Substitutions in a minibinder against ketosteroid isomerase

The binder covers a surface of ketosteroid isomerase formed mainly by two helical stretches, one of them at the C-terminal end, where exposed hydrophobic side chains lie among charged ones.

Target sequence: MDLSPEHDQLIDRLITAIQAADTEGVRAIYAPDARIWHNFDEREQTVDENLATLLDLHRRATGITYTEIQRYDAPGGCIEQHVLVGQAKGGPLRIPAMIRFWITDGRITRLEEYLDTRQALVMYTG

Starting binder, 66 residues: MRDDELQLAVEKHGLEQTEAAQEIYRELIAADPGNEEFRAALAKLEAEERALRRKIREVERRIARR

A model of the two together, with the target as the first chain:
């Protein structure tokens, strides 16, 4: 199946809001009961918890930018591969990641992100 | 979200990530016990953990007194 232009545009708005630390812009894209999951822990975040993650990220790093973006259609939403880059006290940040999005009625209902936490250690060393 | 509740969530997230990073450094130290850079990083993370726990208690007390 081809990637939906509506899904493509929604995720563009999401990454733009994340890069800008625009918590209200991010909140508007999630369904109110959305769940955000990362492969490195056993928890599902609520929207408010995910916004706290976003703010902590911007506290620890500058120049947060999504690069090398590739998107694919997937059942119920889409997948994005990218590299998150930035500058942290411990050095340059470079995190390849993959995110599976579930989207209903123009909002993200679930997000599952896969990454290697060792690549994020520079945010905590410096 | 109220300002204090948002701050509490940010500090709790930071604590969780700090603890996860400590675990990674404990594994690195186990594999290379003489590495002074890994040991220094762990010590900084342990200090950050203590500071975060103090901050969390401070914010929780502010919320409780409202």
């Amino acid at each position: 199946m081809d990637l939906s232009p509506e899904h493509d545009q929604l995720i563009d708005r999401l990454i733009t809001a994340i890069q800008a630390a625009d918590t209200e812009g991010v909140r508007a894209i999630y369904a109110p009961d959305a769940r955000i999951w990362h492969n490195f822990d056993e928890r599902e975040q609520t929207v408010d918890e995910n916004l706290a993650t976003l703010l902590d990220l911007h506290r620890r790093a500058t120049g947060i930018t999504y690069t090398e973006i590739q998107r694919y259609d997937a059942p119920g939403g889409c997948i994005e591969q990218h590299v998150l880059v930035g500058q942290a006290k411990g050095g340059p940040l470079r995190i390849p990641a993959m995110i599976r999005f579930w989207i209903t009625d123009g909002r993200i209902t679930r997000l599952e992100e896969y990454l290697d936490t060792r690549q994020a250690l520079v945010m905590y060393t410096g | 979200m109220r300002d204090d509740e948002l701050q509490l969530a940010v500090e709790k997230h930071g604590l969780e990530q700090t603890e996860a990073a400590q675990e990674i450094y404990r594994e690195l130290i186990a594999a290379d016990p003489g590495n002074e850079e890994f040991r220094a990083a762990l010590a900084k993370l342990e200090a950050e953990e203590r500071a975060l726990r103090r901050k969390i208690r401070e914010v929780e007390r502010r919320i409780a007194r409202r």

All structures and binding outcomes here are computed predictions, with no experimental support.

At the start, binder helix 1 lays L6 and V10 against target L55, and Q17, A21, I24 and Y25 along target R118, L121, Y124 and T125. Helix 2 adds packing on target Y124 and a salt bridge to target R60. Each round makes substitutions in the best binder so far, called the parent sequence.

1. What L to W at position 28 and V to L at position 59 produce is tighter predicted binding. In helix 1, binder L28 only grazes target R118, whereas the broad indole of W28 rests on both R118 and L121. Position 59 makes no steady target contact before or after, so the tryptophan is the likelier cause, though it is not tested alone. Both substitutions are kept.

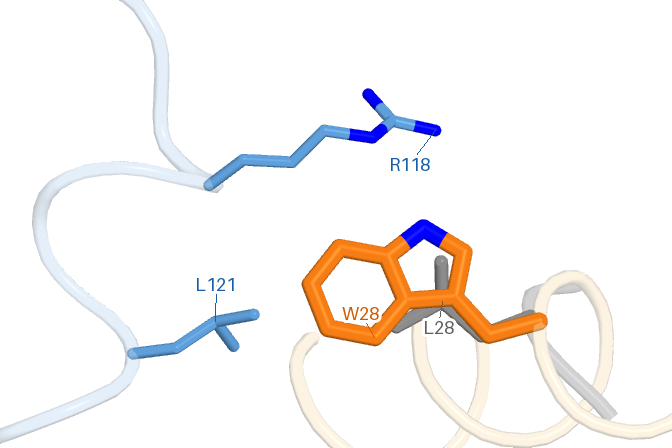
L to W at position 28 beside target R118 and L121, with the old side chain gray, the new one orange and target residues blue. In every panel, a dashed line is a polar contact in that particular model; a bond that most other predictions lack is treated as absent in the text.

2. The combination of L to I at position 6, E to A at position 16, A to L at position 21 and E to D at position 27 seems to hurt predicted binding badly. Salt bridges to target R43 and R118 disappear, and the binder shifts, with its L21 against target T117, R118 and L121. Lost charge pairing and added bulk may both contribute. The parent sequence stands.

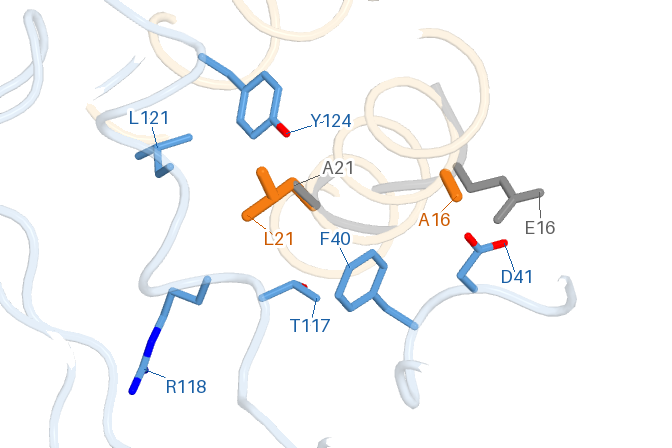
A to L at position 21 and E to A at position 16 near target D41, T117, R118 and L121, with the old binder laid onto the new pose.

3. With K to E at position 44, predicted affinity goes up. The lysine in helix 2 hardly reaches target G126, but the glutamate forms a salt bridge with target K89 and hydrogen bonds to T125 and the G126 backbone. Placing an opposite charge near K89 plausibly outweighs the loss of the bridge between binder E27 and target R118. The substitution is kept.

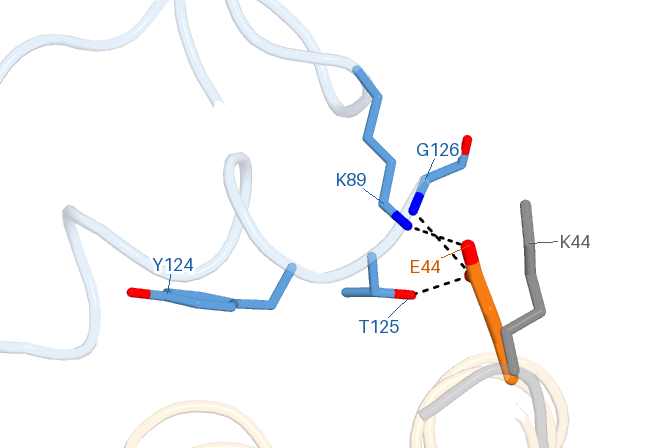
K to E at position 44 with target K89, T125 and G126.

4. Compared with the parent sequence, E to R at position 16 with A to V at position 21 produces much looser modelled binding. Binder R16 replaces a salt bridge to target R43 with a like-charge approach, while V21 presses on target L121 and Y124, which alanine only brushes. Either repulsion or crowding could be responsible, and the pair is dropped.

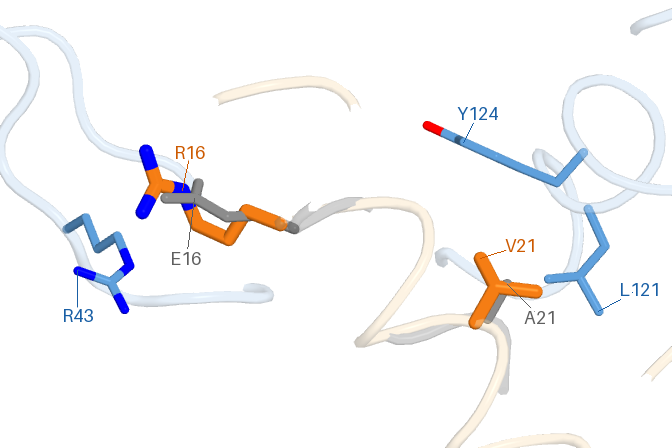
A to V at position 21 and E to R at position 16 with target R43, L121 and Y124.

5. With H to A at position 13, Q to S at position 17 and A to D at position 41, the binder is predicted to outperform the parent sequence. Binder A13 gives up histidine's hydrogen bonds to target T53 and D56 and settles on A52. Binder S17 gains a hydrogen bond to target Y124, and position 41 stays against target T125. Smaller side chains may let helix 1 seat more closely. All three are carried forward.

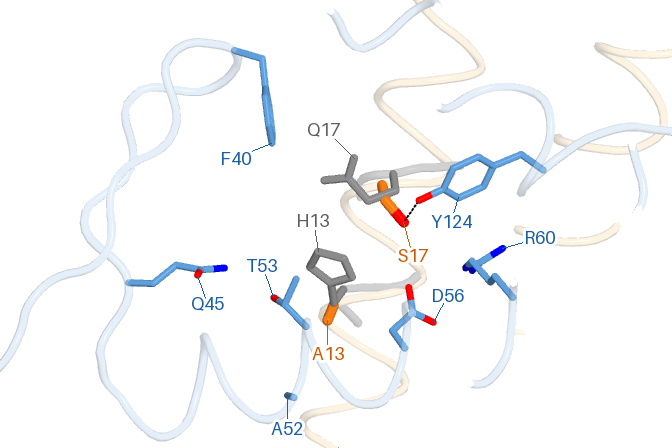
H to A at position 13 and Q to S at position 17 with target A52, T53, D56 and Y124.

6. What E to R at position 16 produces alone is essentially unaltered predicted binding. The salt bridge to target R43 again becomes a like-charge contact, so that bridge appears dispensable. This points to the valine as the problem in round 4, although the parent sequence has since changed. The arginine is not adopted here.

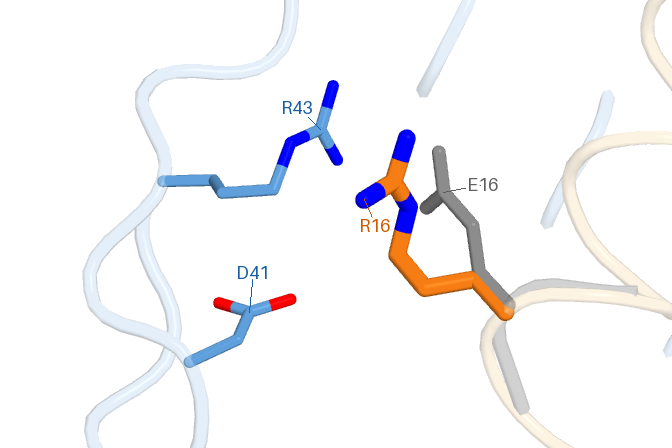
E to R at position 16 near target D41 and R43.

7. The reversion D to A at position 41 seems not to matter for predicted binding. Either side chain lies against target T125, suggesting that the gain in round 5 comes from position 13, position 17 or both. The parent sequence retains D41.

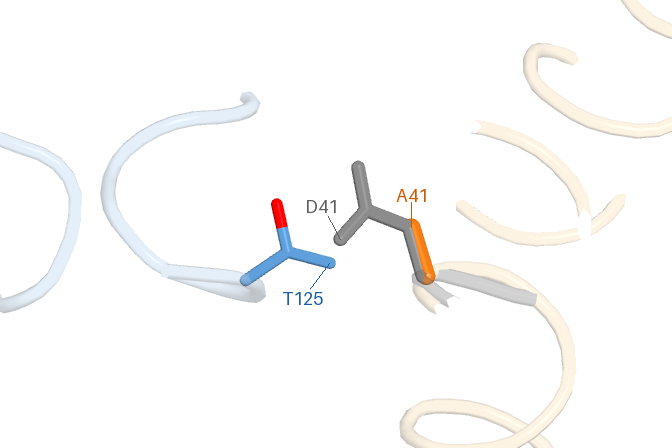
D to A at position 41 beside target T125.

8. For the variant with E to D at position 11 and E to R at position 23, predicted affinity goes down. The shorter binder D11 still pairs with target R59, and position 23 has no steady target contact in either form. Binder K55 now approaches target R59, which may add repulsion, but the contacts offer no firm explanation. Neither substitution is kept.

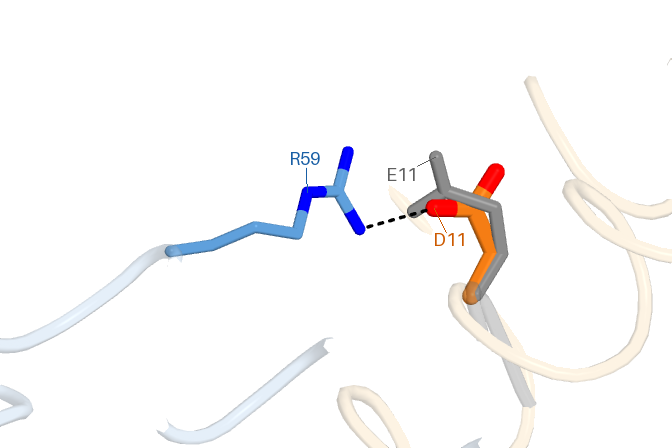
E to D at position 11 beside target R59.

9. Relative to the parent sequence, V to I at position 10 with T to F at position 18 produces far looser computed binding. Binder I10 still covers target A52, L55 and D56 but lacks the backbone hydrogen bond to R59. Binder F18 leans on target R60 and Y124, and R60 loses its salt bridge to binder E48. The added bulk probably disturbs neighboring contacts, and both substitutions are discarded.

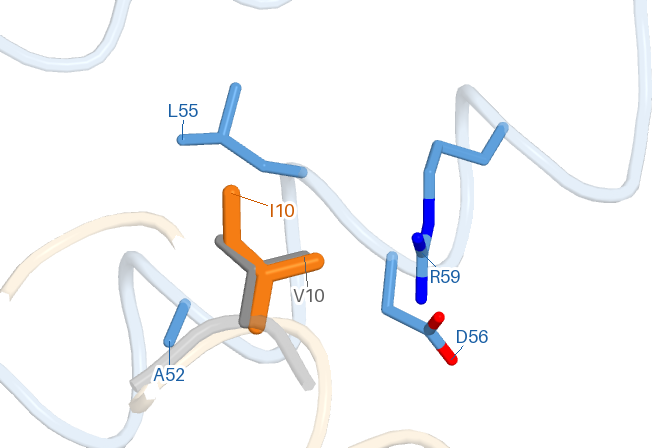
V to I at position 10 with target A52, L55, D56 and R59.

10. With E to D at position 11, E to R at position 16 and S to N at position 17, the binder is predicted to underperform the parent sequence by a wide margin. The bridge to target R59 survives, but binder N17 loses serine's hydrogen bond to target Y124. Since binder R16 is neutral alone, suspicion falls on N17 and D11. The parent sequence is unchanged.

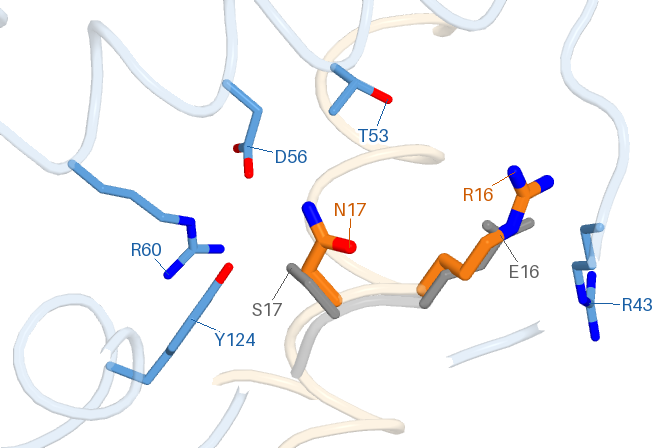
S to N at position 17 and E to R at position 16 with target R43, D56 and Y124.

11. What Q to Y at position 7, A to K at position 13 and E to K at position 44 produce is much weaker predicted binding. Binder Y7 finds no steady partner, and K13 meets target T53 instead of A52. Binder K44 forfeits the salt bridge to target K89, reversing round 3 and probably explaining part of the loss. None is retained.

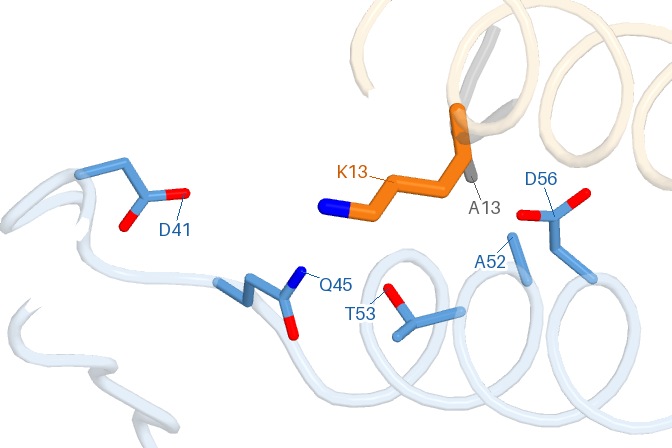
A to K at position 13 with target A52, T53 and D56.

12. The single substitution I to M at position 24 seems to hurt modelled binding. Binder I24 contacts target T117, R118 and L121, whereas methionine loses R118. The branched, less flexible isoleucine apparently fits this patch better than another hydrophobic residue of similar size, and it stays.

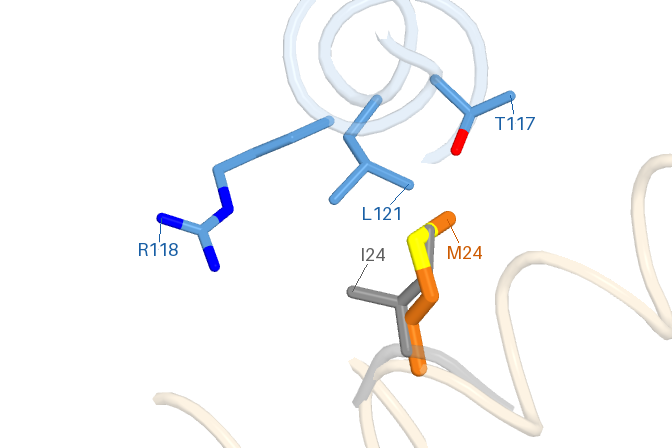
I to M at position 24 with target T117, R118 and L121.

13. With V to N at position 10, S to N at position 17 and A to I at position 21, predicted affinity goes down sharply. The binder cannot be placed reliably, so its new contacts are unknown. In the parent sequence, which stands, V10 covers target A52 and L55 while S17 and A21 meet target Y124. Polarity at the first site and bulk at the second are plausible liabilities.

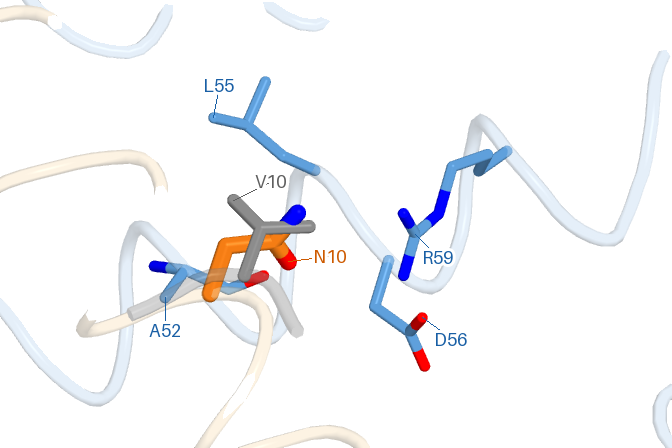
V to N at position 10 with target A52, L55, D56 and R59.

14. Compared with the parent sequence, W to E at position 28 with D to Q at position 41 produces looser predicted binding. Binder E28 forms a salt bridge with target R118 but gives up the ring's packing on R118 and L121. Position 41, tolerant in round 7, still touches target T125, so the ring is probably worth more than the new charge pair. Both are dropped.

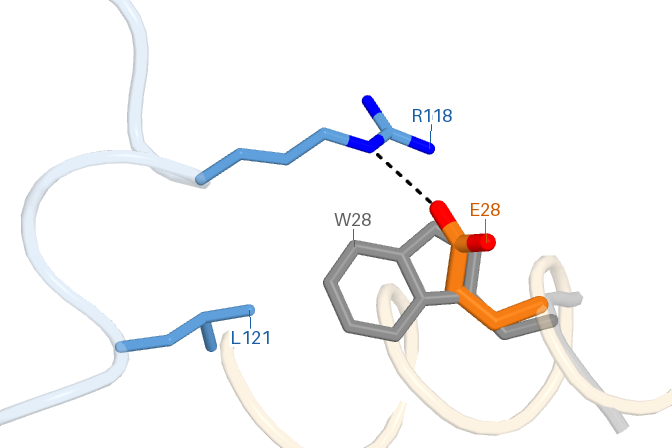
W to E at position 28 with target R118 and L121.

15. With L to I at position 6, A to K at position 13, G to E at position 14 and Y to E at position 25, the binder is predicted to fall far below the parent sequence. No dependable arrangement of the complex emerges. Long charged side chains may not fit where binder A13 and G14 face target A52 and D56, and glutamate would poorly replace binder Y25 against target L121. The set is rejected.

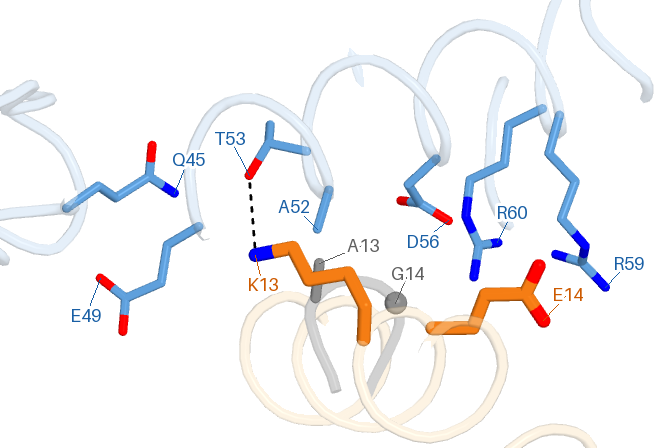
A to K at position 13 and G to E at position 14 with target A52, D56, R59 and R60.

16. What V to H at position 10, E to N at position 11 and E to Q at position 44 produce is far weaker computed binding. The binder's placement is uncertain, but neutral amides cannot preserve the salt bridges to target R59 and K89. Histidine is also larger and more polar than the valine facing target A52 and L55. None is kept.

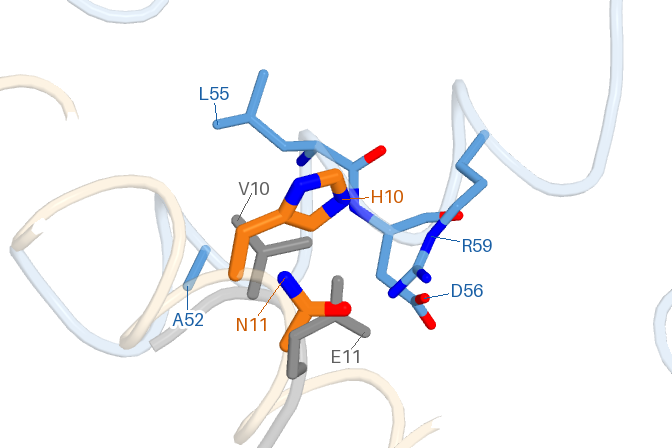
V to H at position 10 and E to N at position 11 with target A52, L55, D56 and R59.

17. Combining G to N at position 14, E to Q at position 16 and A to Y at position 21 seems to hurt predicted binding severely. There is no trustworthy pose from which to read contacts. Because position 16 tolerates charge reversal, crowding is the likelier cause, at binder position 14 near target D56 or position 21 near target Y124. The parent sequence remains.

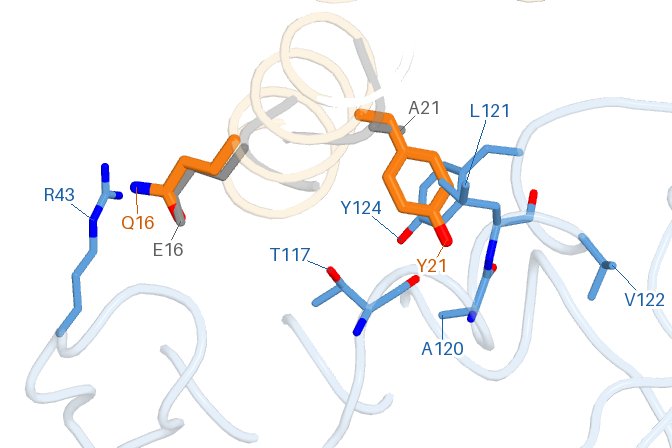
A to Y at position 21 and E to Q at position 16 near target R43, L121 and Y124, with the variant laid onto the earlier design's pose.

18. With E to R at position 16, T to V at position 18, A to V at position 20 and L to V at position 45, predicted affinity goes up. Binder V18 and V20 gain packing on target Y124 and T117 respectively, and S17 adds a hydrogen bond to target D56. The bridge to target R43 is lost, and binder V45 only skims target Y124 and T125. The new nonpolar contacts may outweigh these losses, but no single substitution can be credited. All four are kept.

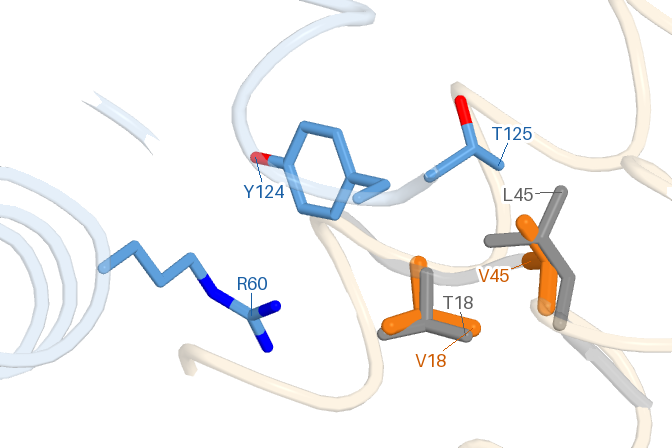
L to V at position 45 and T to V at position 18 with target R60, Y124 and T125.

The best design combines the substitutions of rounds 1, 3, 5 and 18. Its interface is modelled with confidence, and its predicted binding is far better than that of the starting binder.

Final sequence: MRDDELQLAVEKAGLRSVEVAQEIYREWIAADPGNEEFRADLAEVEAEERALRRKIRELERRIARR

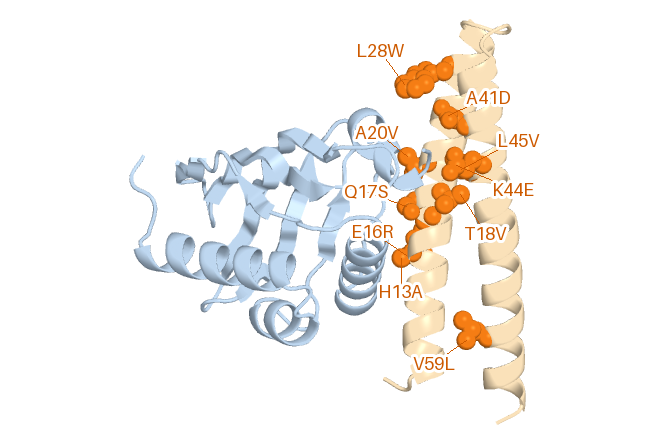
The whole final complex, with the target pale blue, the binder pale orange and side chains that differ from the start as orange spheres.

The predictions favor a binder whose first helix fits closely against both target helices. Target A52 and L55 are best met by compact nonpolar residues, here binder L6, V10 and A13. The target stretch from T117 to T125 takes broader hydrophobic cover from binder I24, Y25 and W28, probably helped by V18 and V20. Small residues appear preferable at binder positions 14, 17 and 21, with S17 supplying hydrogen bonds to target D56 and Y124.

Around this core, the predictions favor glutamate at binder position 44, opposite target K89. Binder E11, E27 and E48 pair with target R59, R118 and R60, though their separate value is untested, and binder positions 16 and 41 tolerate changes of charge. The changes to avoid, mostly inferred from grouped substitutions, are added bulk at binder positions 13, 14, 17 and 21, polar residues at 10, charges in place of the rings at 25 and 28, methionine at 24 and lysine at 44.